# Fitting a minibinder to a nitroreductase, swap by swap

An arginine on one of the target's helices meets three side chains of the starting binder at once: two acids and a phenylalanine. The target is a putative NAD(P)H nitroreductase from Gammaproteobacteria, and the binder is a 67-residue miniprotein. Every structure and outcome here is a model's prediction, untested by experiment.

Target: MDAIELLTQRTSCGMLEAPAPTAKQLELMFQAASRAPDHGLLRPYRFLTIQGSALDRLGQLYLDASLVKNPDIEEAQRNRLLNMPLRAPMIVVAIAVIQQHPKVPEIEQVMTAACAAQAVVQAAYAQGVGAMWRSGDLMFDANVQKGLGLNDNEEIVGFIYLGQPMRDRQAPEMDQSLYVAEWTGE

Starting binder: GRSEEEKEELLKYLMKMKGQSKAPIDKEFAYEFIEDFESDTGLKFTEEEKDEVIERFQELVKELEKQ

Modelled complex:
């Protein structure tokens, strides 16, 4: 795929089926992630890969964490929580690893982690792997974070769902004049 | 409204996802798959159309479970 075509045509895909990405495809995704702009070369990110029966355990973690906050959750909502990770054959959890630094503020470290996560998504698209970066209240839940092994200085940046794309979607047209302007200093 | 062909396409997608799931896809969870379908395809379904397809889906799941 042409590099500019990749950068300008990439779209997310929510309709994902088996199989999960291969080990080689994942390796290239994480190589791409390592090229994120990184003030101070801190590498303020790490990734977890979740597939197979681990997806079921993630669903159980979601349910257990939610029951702590509300033990009366109805059966339909409990089933939804258990099944949420099963929307794709793999999830990559992107994590910001934040350190105290005299010159690199926390926000810059989180931004680098987001750039690394975006590179995973772009490398997925370049290899014909469907990807959808999802968020939601569960990524901010302390019990979910603890169950995923996050330390106190870490934040989830996103849950990247990965699989075989069931649809090809065209990038929408955008009027750049709504978002891009010249600053002249005047 | 959506055509019968478009509704059948959504139904096939729900049946595919059922084959991948170990737990039941109830009405609330089915709406999340429908949202993904709408986003990826650009098709928009009314609430009545979504309910109709979900009802057909649930009937098909029951029929398969008898076999």
């Amino acid at each position: 795929m042409d590099a500019i075509e990749l950068l300008t045509q990439r779209t997310s895909c929510g309709m994902l089926e088996a199989p999960a990405p291969t080990a080689k495809q994942l390796e290239l995704m994480f190589q791409a992630a390592s090229r994120a702009p990184d003030h101070g070369l801190l590498r303020p990110y790490r990734f977890l890969t979740i597939q197979g029966s681990a997806l079921d355990r993630l669903g159980q973690l979601y349910l257990d964490a939610s029951l702590v906050k509300n033990p009366d959750i109805e059966e339909a909502q409990r089933n939804r929580l258990l099944n949420m990770p099963l929307r794709a054959p793999m999830i990559v959890v992107a994590i910001a690893v934040i350190q105290q630094h005299p010159k690199v503020p926390e926000i810059e470290q989180v931004m680098t982690a987001a750039c690394a996560a975006q590179a995973v998504v772009q490398a997925a698209y370049a290899q014909g792997v469907g990807a959808m970066w999802r968020s939601g209240d569960l990524m901010f839940d302390a019990n979910v974070q603890k169950g995923l092994g996050l330390n106190d200085n870490e934040e989830i940046v996103g849950f990247i769902y990965l699989g075989q794309p069931m649809r090809d979607r065209q990038a929408p047209e955008m009027d750049q004049s709504l978002y891009v302007a010249e600053w002249t200093g005047e | 409204g959506r055509s019968e062909e478009e509704k059948e396409e959504l139904l096939k997608y729900l049946m595919k996802m059922k084959g991948q799931s170990k737990a039941p896809i109830d009405k609330e969870f089915a709406y999340e798959f429908i949202e993904d379908f709408e986003s990826d395809t650009g098709l928009k379904f009314t609430e009545e159309e979504k309910d109709e397809v979900i009802e057909r889906f649930q009937e098909l799941v029951k029929e398969l479970e008898k076999q």

That arginine is Arg87. The binder's helix 2 runs past it and on to the target's loops around Met15 and Arg167, which helix 1 also reaches. Each trial modifies the best design so far, called the template. Swaps always name binder residues.

## Trial 1

Problem: What's the likely effect of Glu32→Asp?

Solution: Likely a large gain in binding. On helix 2, Glu32 forms salt bridges with the target's Arg80 and Arg87. Asp keeps the first and rests against both arginines, while the binder's Glu28 reaches the target's Ala76. The shorter acid may let the helix sit more snugly. This becomes the template.

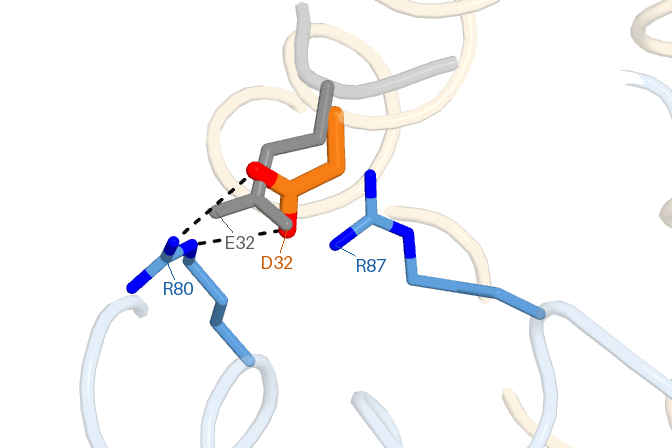
Glu32→Asp beside Arg80 and Arg87, with the old side chain gray, the new one orange and target residues blue. Dashes in these pictures mark polar contacts in a single prediction; the discussion ignores those that don't recur across predictions.

## Trial 2

Problem: Is binding impaired by Tyr31→Leu?

Solution: Yes, it is predicted to be impaired. Neither side chain at this helix 2 position holds a steady target contact, yet the binder's Gln20 loses its hold on the target's Glu17 and Ala18. The ring may support the binder's own fold. Tyr31 stays.

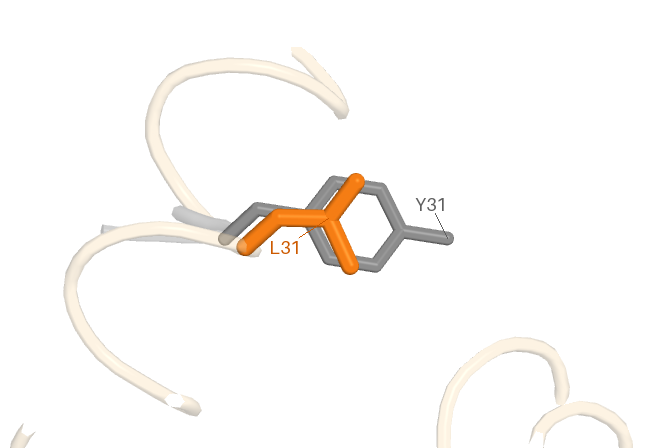
Tyr31→Leu, with no target residue near enough to draw.

## Trial 3

Problem: How does Gln20→Tyr + Glu28→Arg change affinity for the target?

Solution: It probably lowers it, in the model. On helix 1, Tyr20 still touches the target's Glu17 but lacks glutamine's hydrogen bonds to the Leu16 and Ala18 backbone. Arg28 hydrogen-bonds to the target's Gln77 but puts positive charge beside Arg80. Either could hurt, and neither is kept.

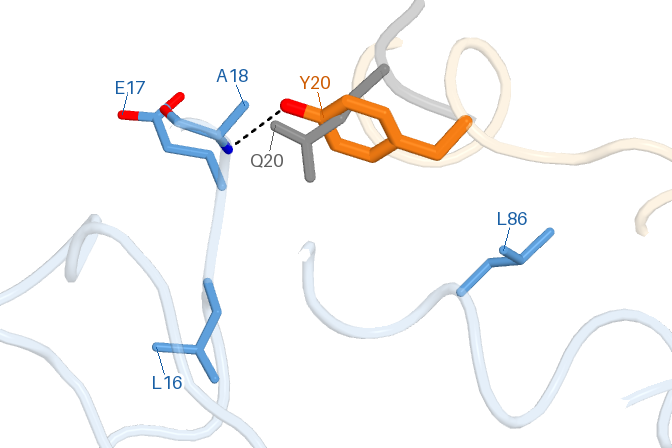
Gln20→Tyr near the target's Leu16, Glu17, Ala18 and Leu86.

## Trial 4

Problem: Is the effect of Gln20→Arg + Ala23→Asn + Phe29→Glu on affinity positive, negative, or null?

Solution: Positive, by prediction. Arg20 shifts its hydrogen bonds to the backbone of the target's Leu86 and Ala88. In the binder's loop, Ala23 simply leans on the target's Asn83, whereas Asn23 hydrogen-bonds to it and touches Asn79 and Leu82. Glu29 gives up the ring's contacts with Met84 and Arg87 but also bonds to Asn83. Polar partners seem to suit this helix, though no single swap can be credited. All three join the template.

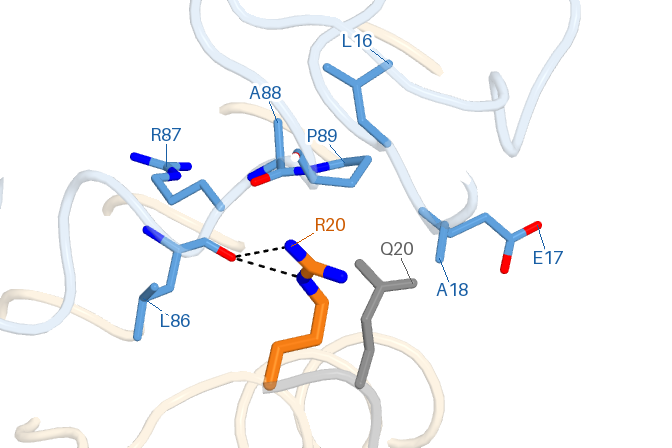
Gln20→Arg among target residues including Leu16, Leu86 and Ala88.

## Trial 5

Problem: If Phe33→Leu were made, would you call the result a stronger or weaker binder?

Solution: Stronger, as modelled. Both side chains lie against the target's Arg87. With leucine on helix 2, the binder's Met17 also reaches that arginine, and Arg20 bonds to its backbone. The smaller side chain perhaps makes room for them. Leu33 is carried forward.

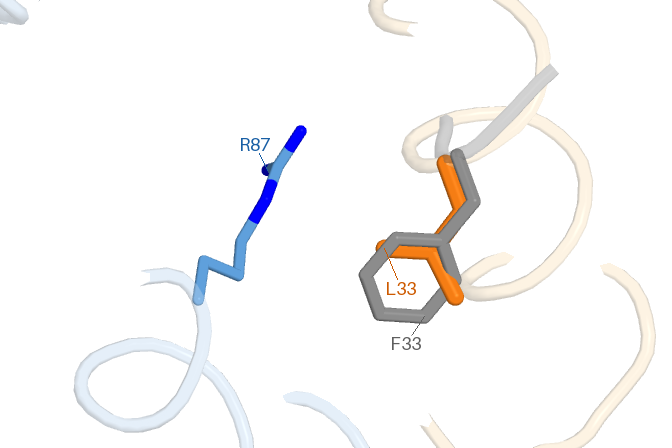
Phe33→Leu next to the target's Arg87.

## Trial 6

Problem: What would you expect Tyr13→Leu + Ser39→Gln to do to binding strength, if anything?

Solution: Probably weaken it greatly. On helix 1, Leu13 touches the target's Met15 and Met166 as tyrosine does, and Gln39 keeps the backbone hydrogen bond to Arg169. Elsewhere, the binder's Asp32 loses its bridge to Arg80. Leucine may fill the space between the methionines less well, but this pair cannot settle that. Both are dropped.

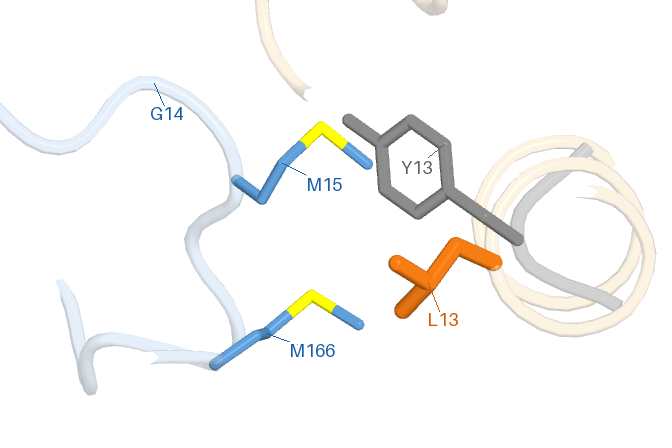
Tyr13→Leu near the target's Gly14, Met15 and Met166.

## Trial 7

Problem: What's the likely effect of Lys16→Arg?

Solution: Likely a loss in binding. On helix 1, arginine keeps the salt bridge to the target's Glu17 and the contact with Met166, but no longer packs against Glu17. The target's Arg80 also switches its bridge from Asp32 to Asp26. Charge alone seems insufficient, so Lys16 stays.

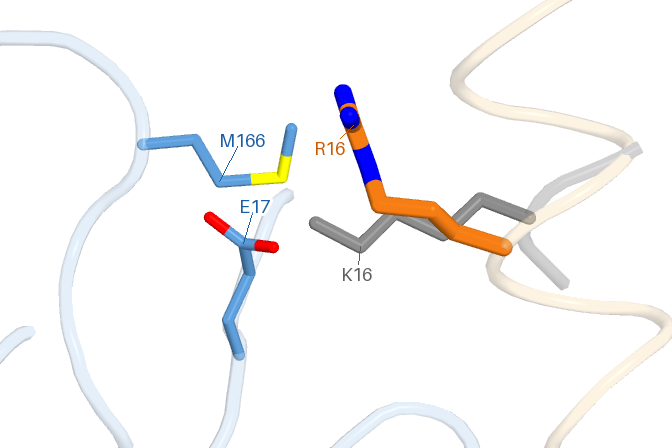
Lys16→Arg beside the target's Glu17 and Met166.

## Trial 8

Problem: Is binding impaired by Glu9→Asp + Ser21→Val?

Solution: Not at all; it is predicted to improve. On helix 1, Asp9 loses the glutamate's salt bridge to the target's Arg167. In the loop, Val21 replaces a hydrogen bond to Asn83 with nonpolar contact, and neighbouring Lys22 gains the target's Leu86 and a bridge to Asp56. A better-seated loop may outweigh the losses. Both swaps enter the template.

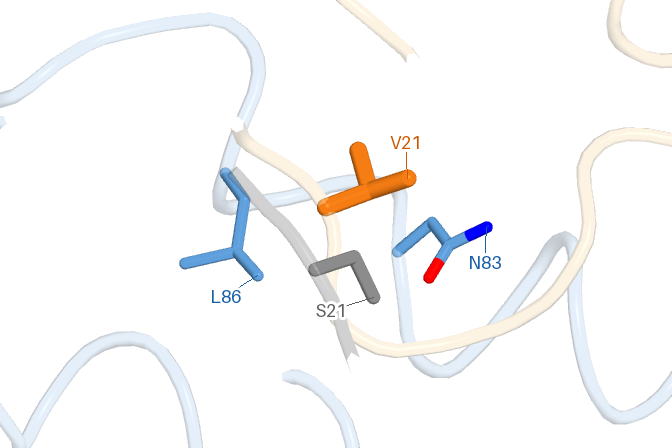
Ser21→Val near the target's Asn83 and Leu86.

## Trial 9

Problem: How does Asp36→Trp change affinity for the target?

Solution: It probably lowers it sharply. From helix 2, Asp36 bridges the target's Arg87 and Arg134. Tryptophan touches both and adds Met132 and Tyr161, but cannot offset their charge. Ion pairing apparently matters more here than extra surface. Asp36 stays.

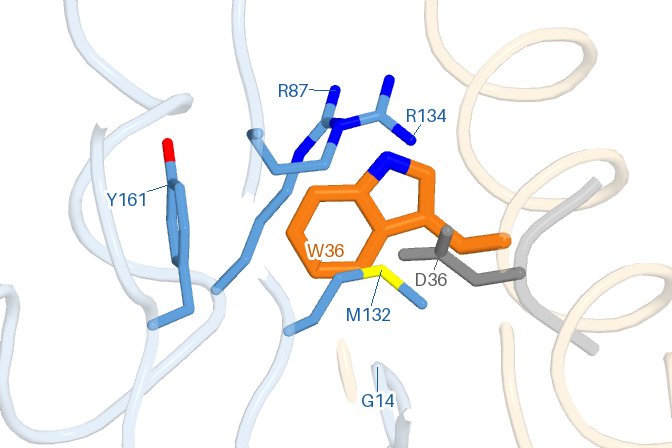
Asp36→Trp among the target's Gly14, Arg87, Met132, Arg134 and Tyr161.

## Trial 10

Problem: Is the effect of Arg20→Ile on affinity positive, negative, or null?

Solution: Negative, in the model. Arg20 hydrogen-bonds to the backbone of the target's Leu16 and Leu86, whereas isoleucine only grazes Leu86. The position seems to need a long, flexible hydrogen-bond donor, which would also fit the earlier tyrosine result. Arg20 remains.

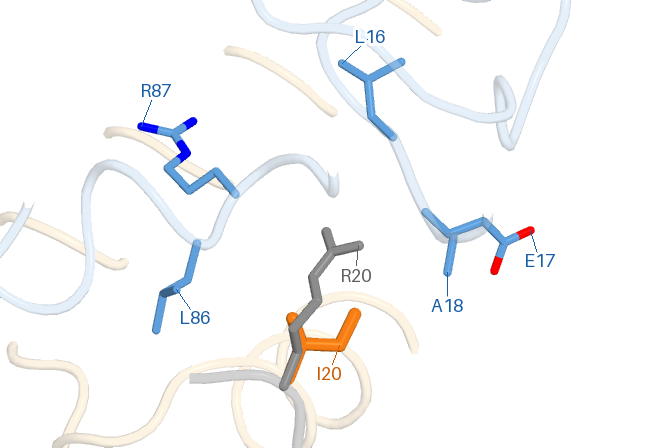
Arg20→Ile near the target's Leu16, Leu86 and Arg87.

## Trial 11

Problem: Would Tyr13→Phe + Lys16→Arg + Asp40→Glu give a stronger or weaker binder?

Solution: Much weaker, by prediction. Phe13 and Arg16 keep their predecessors' partners. On helix 2, Asp40 hydrogen-bonds to the backbone of the target's Gly14 and Met15; the longer glutamate keeps only the Gly14 bond and loses touch with Arg167. That is a plausible cause, but Arg16 already fares worse alone, and the missing tyrosine hydroxyl could matter too. None is kept.

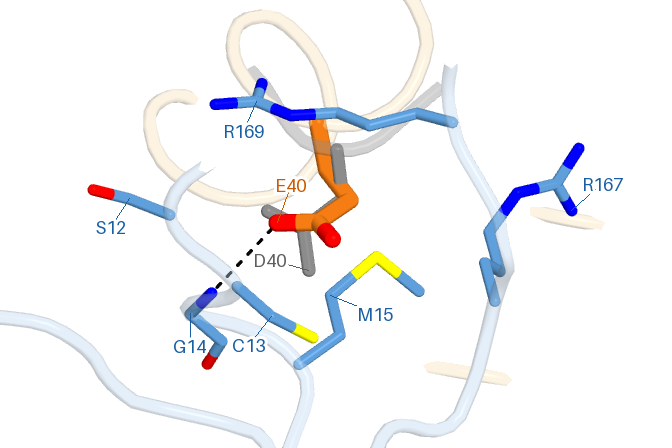
Asp40→Glu beside target residues including Cys13, Gly14, Met15 and Arg167.

## Trial 12

Problem: What would you expect Tyr13→Lys to do to binding strength, if anything?

Solution: Probably weaken it severely. The model cannot place this variant reliably, so its contacts are unknown. Tyr13 nestles against the target's Met15 and Met166, a greasy patch that presumably suits a ring better than a charge. The template is unchanged.

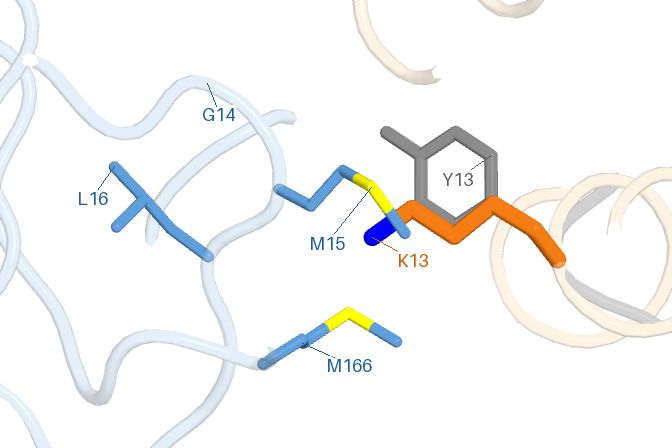
Tyr13→Lys overlaid on the template's pose, near the target's Met15 and Met166.

## Trial 13

Problem: What's the likely effect of Asn23→Glu?

Solution: Likely a large loss in binding, and no trustworthy arrangement of the complex emerges. Asn23 holds the target's Asn83 through both backbone and side chain. Glutamate is longer, charged and unable to donate a side-chain hydrogen bond, which may unseat the loop. Asn23 stays.

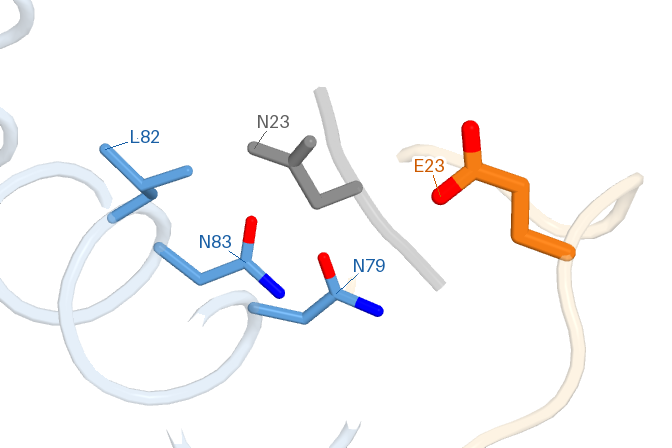
Asn23→Glu overlaid on the template's pose, near the target's Asn79, Leu82 and Asn83.

## Trial 14

Problem: Is binding impaired by Ser39→Gln?

Solution: No, it is predicted to be roughly preserved. This helix 2 residue bonds to the target's Arg169 through its own backbone, which either amino acid can do. That points to Tyr13→Leu as the main cost in trial 6, although the template has since changed. Ser39 is retained.

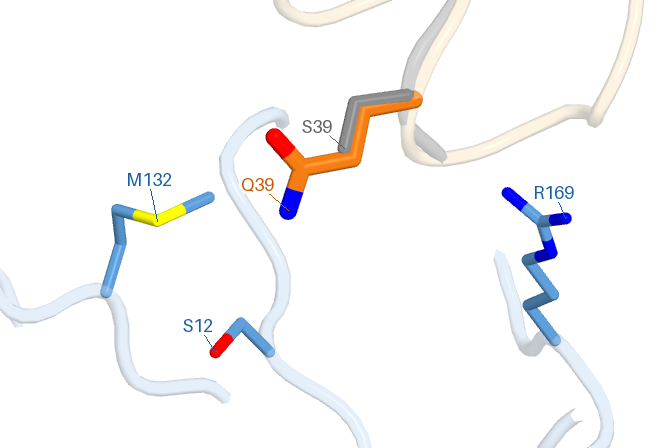
Ser39→Gln near the target's Ser12, Met132 and Arg169.

## Trial 15

Problem: How does Lys16→Glu + Glu28→Lys change affinity for the target?

Solution: It probably lowers it. Glu16 turns a salt bridge with the target's Glu17 into a meeting of like charges and loses Met166. Lys28 still touches the target's Arg80, now positive against positive. Repulsion at either spot could be responsible, and both swaps are dropped.

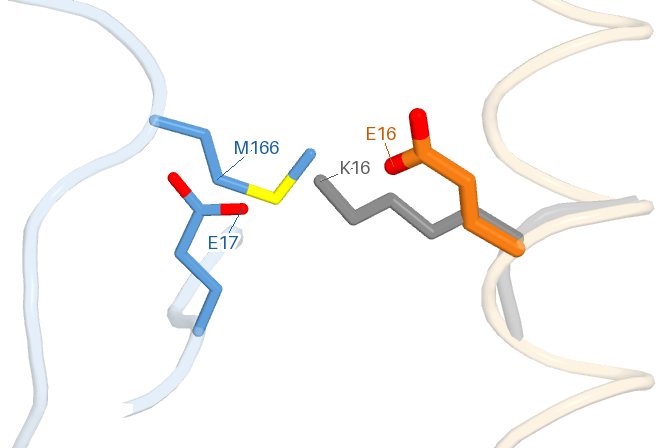
Lys16→Glu beside the target's Glu17 and Met166.

## What this target wants

The best design comes from trial 8 and is predicted to bind far better than the start, with a confidently modelled interface. It carries Glu9→Asp + Gln20→Arg + Ser21→Val + Ala23→Asn + Phe29→Glu + Glu32→Asp + Phe33→Leu.

Final binder: GRSEEEKEDLLKYLMKMKGRVKNPIDKEEAYDLIEDFESDTGLKFTEEEKDEVIERFQELVKELEKQ

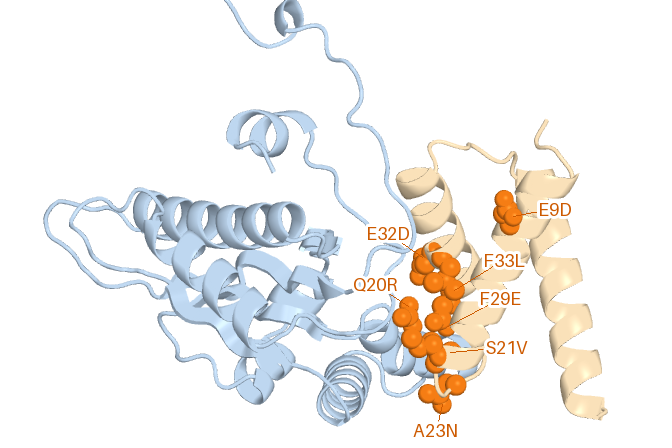
The final complex, with the target pale blue, the binder pale orange and changed side chains as orange spheres.

The predictions favor short acids along helix 2: Asp32 for the target's Arg80, Asp36 for Arg87 and Arg134, and, less certainly, Asp40 for the Gly14 and Met15 backbone. Leucine suits position 33, against Arg87. On helix 1, they favor Tyr13 against the two methionines, Lys16 opposite Glu17, and Arg20 reaching the target's backbone. In the loop, they favor the neutral amide of Asn23 beside the target's Asn83.

They argue against bulk in place of charge at 36, a charge at 13 or 23, a short hydrophobe at 20 and, tentatively, like charges facing the target's Glu17 or Arg80. They also favor keeping Tyr31, even though it makes no steady contact with the target.